User: A phenylalanine sits between two histidines in a loop of my target, a GIY-YIG domain-containing protein from Dehalococcoides mccartyi. How does a minibinder meet that site?

Target: MEVPACDYYQIKIADSGVKCIAVNGKSAQHFSRPVTLNKLPRLYVVKNVRDIYYVGITTQSITSRLQSGFSAQGEQGYHGYKWKTLDSAELLIWCFPDSTAEQMEAIEGELAYYVRKTTKNWPLFQMEIHFHKATEEERRIARSILDQCLE

Starting binder: DLEDLVDEHRDDIYDAYQYVKKYLDRYPDLKKKVKKGKGISEEQVEKILEKALKDKYPEFAKFLKELKKKDPKFYKELIQIIKNNLESILSR

Backbone model:
Amino acid sequence: MEVPACDYYQIKIADSGVKCIAVNGKSAQHFSRPVTLNKLPRLYVVKNVRDIYYVGITTQSITSRLQSGFSAQGEQGYHGYKWKTLDSAELLIWCFPDSTAEQMEAIEGELAYYVRKTTKNWPLFQMEIHFHKATEEERRIARSILDQCLE
Amino acid sequence: DLEDLVDEHRDDIYDAYQYVKKYLDRYPDLKKKVKKGKGISEEQVEKILEKALKDKYPEFAKFLKELKKKDPKFYKELIQIIKNNLESILSR
């Protein structure tokens, strides 16, 4: 399995959700394909120049997933996105059209761990990590994604 | 070093964690508490892990005790993540 191309978004964050500012260095006001497609496995990373804030996976469109994470309430055992307190961030997205849910959970879990191993911190606003057995291929993919995040 | 020890046990972590999730079925009052918005304490998470793991995953239970001693910051972070995961599962 090859590491897919990254879609690199710059975003603004407000109480009601996330607004796109740019994609791949060019001004953009909207998320666009492939990150808006439903039923497409993807991994995403929220970061700034120095810090990795959050790692997540979804098969929903990125817009639906972000709306769900921002509307969640923490008082009922589901915490929602803690990174919603930021003013802006980078949002990096890798779409994996041929990956299973188990593969995506394994890659997500390995990436979170490699963030901890490399930076000595878990992703700073990470609340949940899907612990899952990983193949060496999934570990390689996670390390490659981390390398891209730390460039 | 300690991260290398963690690397050696990661697959066991997954199996042990899946077992702990099933072990929660023995705590129906905890599910009721979480659904009412009352969280699980870190101490409760530690006690559940100890009880669930002592017989089925004794080497992982021993590993967690060693981790707590050698890197208490990492251990506390891991316990907090496990706590948040379990709260999410129980709230559903």

Advisor: The binder's first and fifth helices face that residue, Phe131, along with nearby loops and helices. Residues numbered above 100 are the target's, and the rest are the binder's unless specified. All structures and outcomes here are computed, and none is confirmed by experiment.

User: With that binder as the baseline, what does I13L+F74K do? Ile13 rests on Phe131, and Phe74 on Arg116 and Trp122.

Advisor: Predicted affinity falls sharply, and the mutant has no reliable placement on the target. Lysine beside Arg116 may be repelled, but either swap could be responsible.

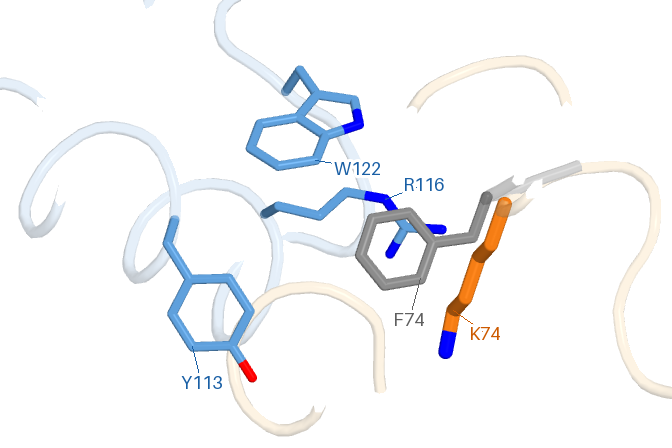
F74K near Tyr113, Arg116 and Trp122, overlaid on the earlier pose, with the old side chain gray, the new one orange and target residues blue. Each close-up shows one of several predicted models, with close polar atoms joined by dashes; the text goes by what most predictions agree on, which may be fewer bonds.

User: What about D11G+L78I? Asp11 forms a salt bridge with Arg139, and Leu78 touches Phe131.

Advisor: Computed binding goes up, making this the baseline. Gly11 gives up the bridge and grazes His132 and Lys133, while Ile78 still touches Phe131. Glycine may let the first helix approach the loop, though the two swaps' effects cannot be separated.

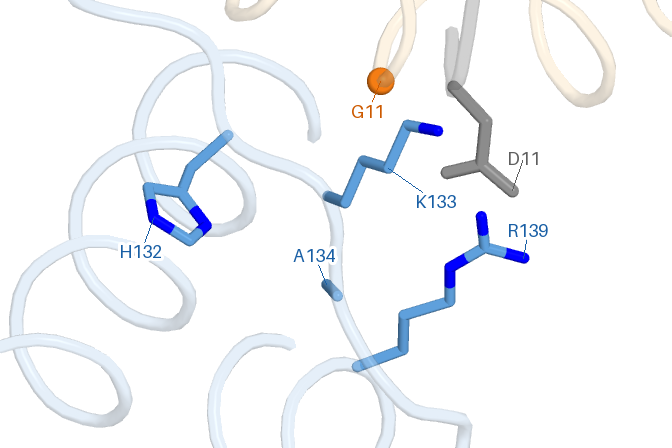
D11G with the target's His132, Lys133, Ala134 and Arg139.

User: And E3R+D7P? Glu3 lies against Lys117 in a salt bridge, while Asp7 only brushes Tyr113, Lys117 and Arg139.

Advisor: This is expected to be a much weaker binder, with no dependable pose. Arginine puts a positive charge near Lys117 and proline tends to disrupt helices, so either could contribute.

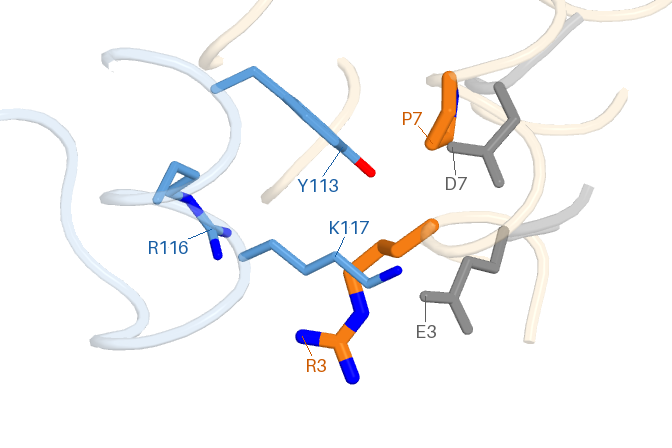
E3R+D7P with the target's Tyr113, Arg116 and Lys117.

User: Ile89, in the fifth helix, has no lasting contact with the target. Does I89M matter?

Advisor: Predicted affinity is essentially unchanged, and the baseline stays. Met89 makes no consistent contact either, which probably explains it.

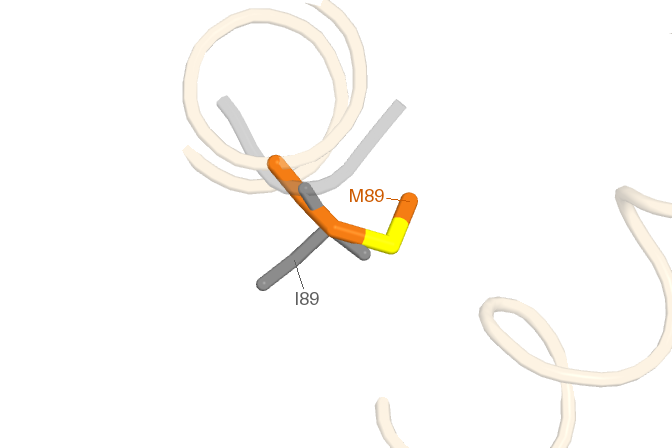
I89M, with no target residue near enough to draw.

User: What happens with I13M, where isoleucine leans on Phe131?

Advisor: The modelled interaction gets much stronger, and this mutant becomes the baseline. Met13 still meets Phe131, and now Arg10 does too, although Ile78 lets go. Tyr14 reaches His130, and Gly11 forms a backbone-to-backbone hydrogen bond with Lys133. A longer side chain with no branch near the backbone may help the helix settle along the loop.

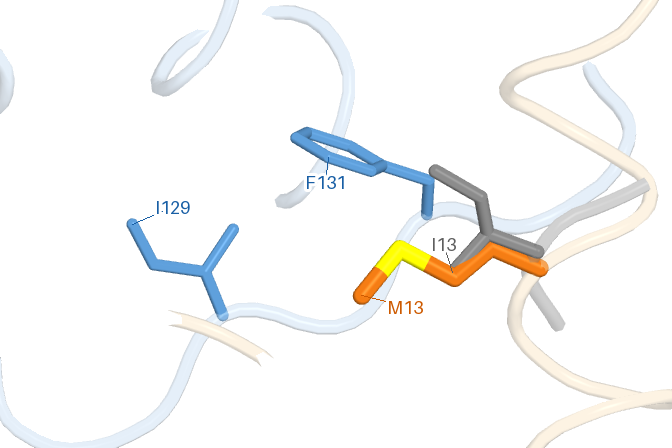
I13M with the target's Ile129 and Phe131.

User: Asp7 now hydrogen-bonds through its backbone to Arg139. How does D7E fare?

Advisor: Computed binding goes down steeply. Glu7 gains a salt bridge with Lys117, but Arg10 leaves Phe131, and Tyr14 loses both its His130 contact and a backbone hydrogen bond with Phe131. The longer acid may draw the helix away from the loop.

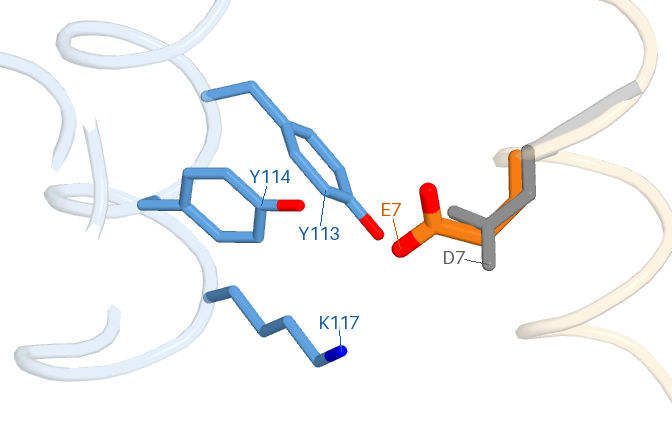
D7E with the target's Tyr113, Tyr114 and Lys117.

User: And R10K? Arg10 pairs with Glu110 and lies against Tyr113 and Phe131, close to the like-charged Arg139.

Advisor: The mutant is expected to be a far weaker binder. Lys10 keeps Glu110 and Tyr113, though here it misses Phe131, and Tyr14 slips off His130. Arginine's broad, flat tip may suit these aromatic surroundings better than lysine's small amine.

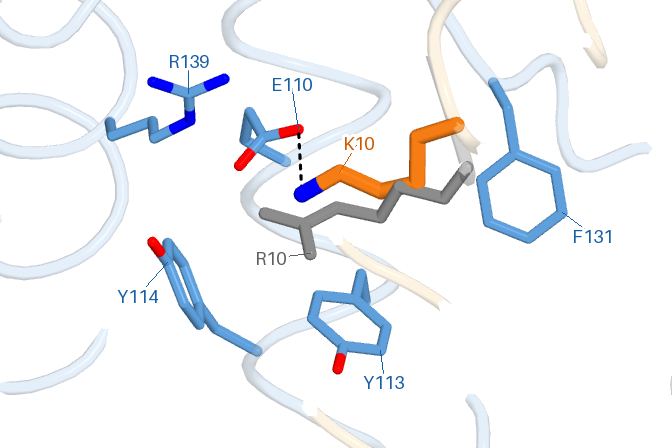
R10K with the target's Glu110, Tyr113, Tyr114, Phe131 and Arg139.

User: Ile81 nestles against Trp122 and Ile129. What does I81V do?

Advisor: Predicted affinity falls a long way. Val81 touches Ile129 but no longer Trp122, and Tyr14 and Tyr17 both lose His130. One carbon shorter, valine probably underfills this hydrophobic patch.

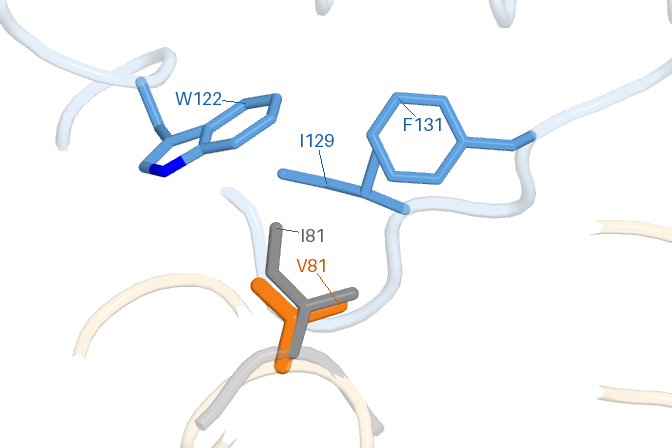
I81V with the target's Trp122, Ile129 and Phe131.

User: How about E3Q+E77D? Glu3 pairs with Lys117, while Glu77 pairs with Arg116 and hydrogen-bonds to Trp122.

Advisor: The modelled interaction gets much weaker. Gln3 trades its salt bridge for a hydrogen bond to Tyr113. Asp77 keeps both partners, but Asn85 loses His130 and Arg92 loses Glu128. The missing charge or the shorter reach could be the cause.

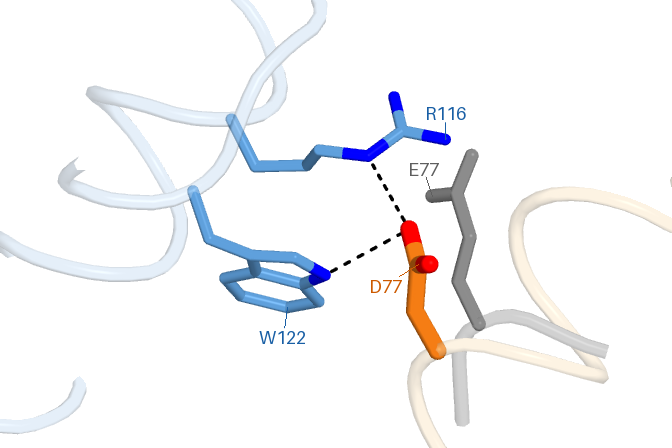
E77D with the target's Arg116 and Trp122.

User: What of F74M, where the ring covers Arg116 and Trp122?

Advisor: Computed binding goes down heavily. Met74 retains only Arg116, and Gly11's backbone bond to Lys133 disappears. A flat aromatic ring likely fits between arginine and tryptophan better than a flexible chain does.

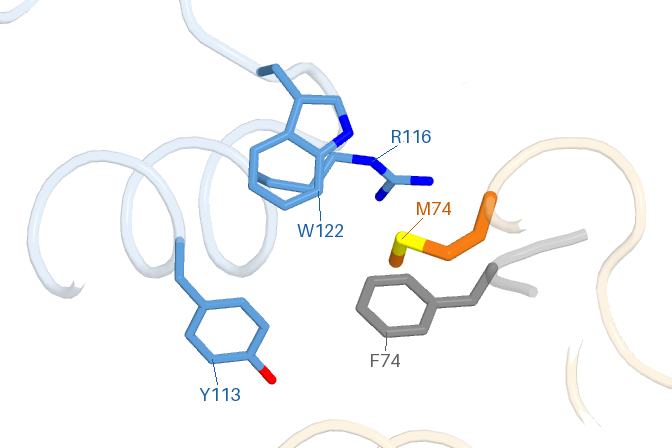
F74M with the target's Tyr113, Arg116 and Trp122.

User: And S91E+R92S at the binder's tail? Ser91 skims the target's Gln76 and Gly77, and Arg92 forms a salt bridge with Glu128.

Advisor: Predicted affinity falls. Glu91 hardly reaches the target's Gly77 and His79, and Ser92 holds nothing steadily. Losing the bridge while adding an acid in Glu128's vicinity is a plausible cause, but neither swap is isolated.

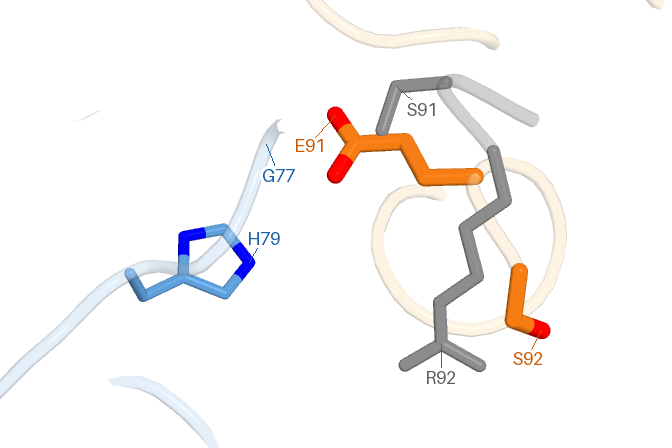
S91E+R92S near the target's Gly77 and His79, with the old binder overlaid on the new pose.

User: What about R10K+S91N? Arg10 meets Glu110, Tyr113 and Phe131, and Ser91 skims the target's Gln76 and Gly77.

Advisor: The modelled interaction gets far weaker. Asn91 rests on the target's Gly77, while Gly11 and Asp12 lose Lys133. Lys10 keeps all of arginine's partners this time, so a missing Phe131 contact cannot be the whole explanation for lysine's poor showing.

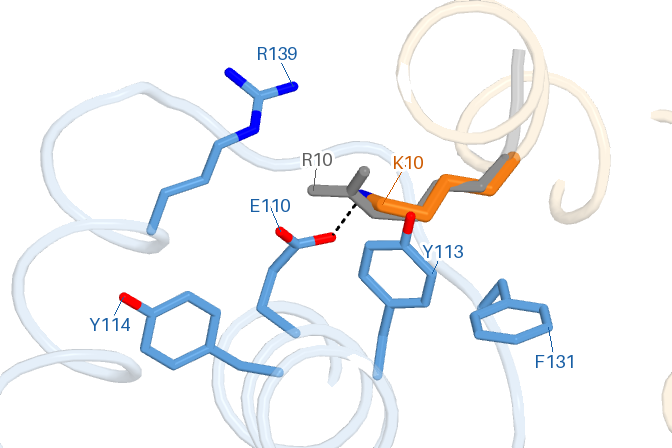
R10K with the target's Glu110, Tyr113, Tyr114, Phe131 and Arg139.

User: Tyr17, in the first helix, lies against His130. What does Y17E do?

Advisor: Computed binding goes up, and the swap joins the baseline. Glu17 hydrogen-bonds to His130, suggesting that this histidine is better served by a polar acceptor than by ring contact.

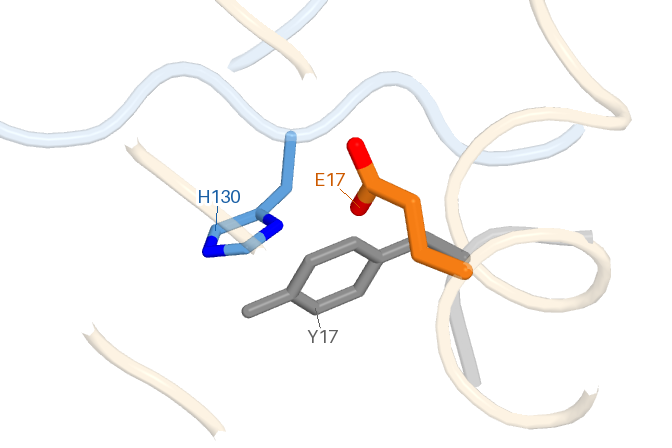
Y17E with the target's His130.

User: And R10K+M13Y? Both old residues touch Phe131, and Arg10 also holds Glu110 and Tyr113.

Advisor: This is expected to be a weaker binder. Lys10 keeps those three partners and Tyr13 spans His130 and Phe131, but Tyr14 loses His130 and Ser88 no longer presses on Glu128. The earlier results make lysine the likelier cause.

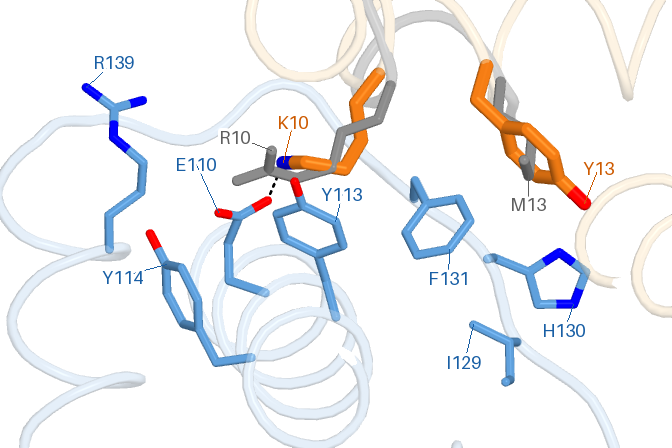
R10K+M13Y with the target's Glu110, Tyr113, Tyr114, Ile129, His130, Phe131 and Arg139.

User: What does M13Y do alone, replacing the methionine on Phe131?

Advisor: Predicted affinity holds about level, so Met13 stays. Tyr13 again touches His130 and Phe131, so the position apparently has room for a ring. That points to R10K as the source of the previous drop.

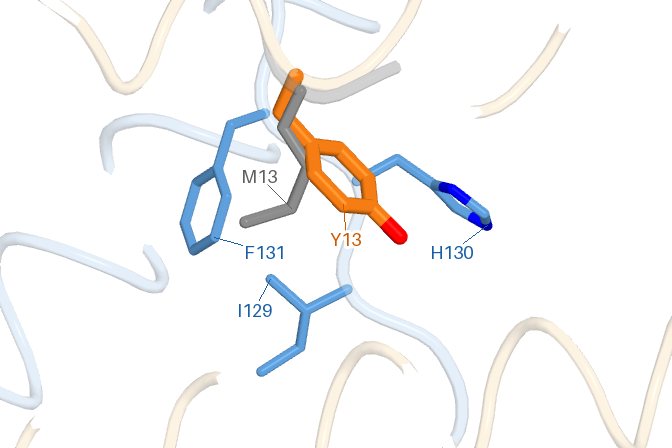
M13Y with the target's Ile129, His130 and Phe131.

User: Which design comes out best?

Advisor: The one carrying D11G+I13M+Y17E+L78I. It is expected to be a much stronger binder than the start, and its interface is modelled with confidence.

Final binder: DLEDLVDEHRGDMYDAEQYVKKYLDRYPDLKKKVKKGKGISEEQVEKILEKALKDKYPEFAKFLKELKKKDPKFYKEIIQIIKNNLESILSR

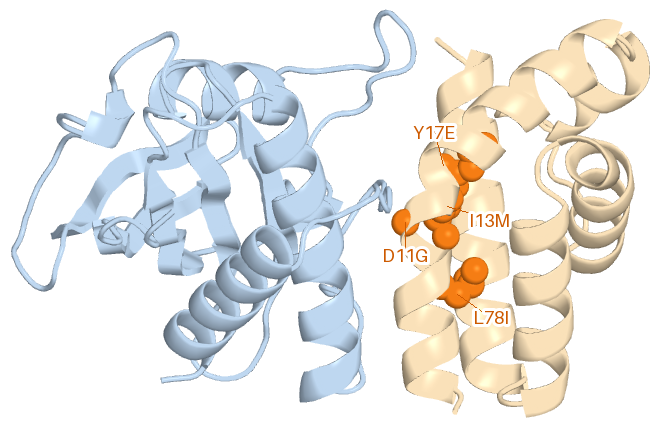
The final complex, with the target pale blue, the binder pale orange and side chains that differ from the start as orange spheres.

User: So what does this target want from a binder?

Advisor: The predictions favor a first helix lying close along the loop from His130 to Lys133. That means methionine or tyrosine at 13 against Phe131, arginine at 10 between Glu110 and the aromatic rings, and glutamate at 17 for His130. Gly11 and Tyr14 supply backbone hydrogen bonds, though glycine's benefit is seen only together with Ile78.

On the fifth helix, they favor an aromatic ring at 74 and isoleucine's bulk at 81, both against Trp122. The salt bridges from Glu3 to Lys117, Glu77 to Arg116 and Arg92 to Glu128 look worth keeping, although the evidence comes from paired swaps.

They disfavor lysine at 10, glutamate at 7, methionine at 74 and valine at 81, and proline within the first helix is suspect. At this site, matching charge or hydrophobicity appears insufficient without the right length and shape.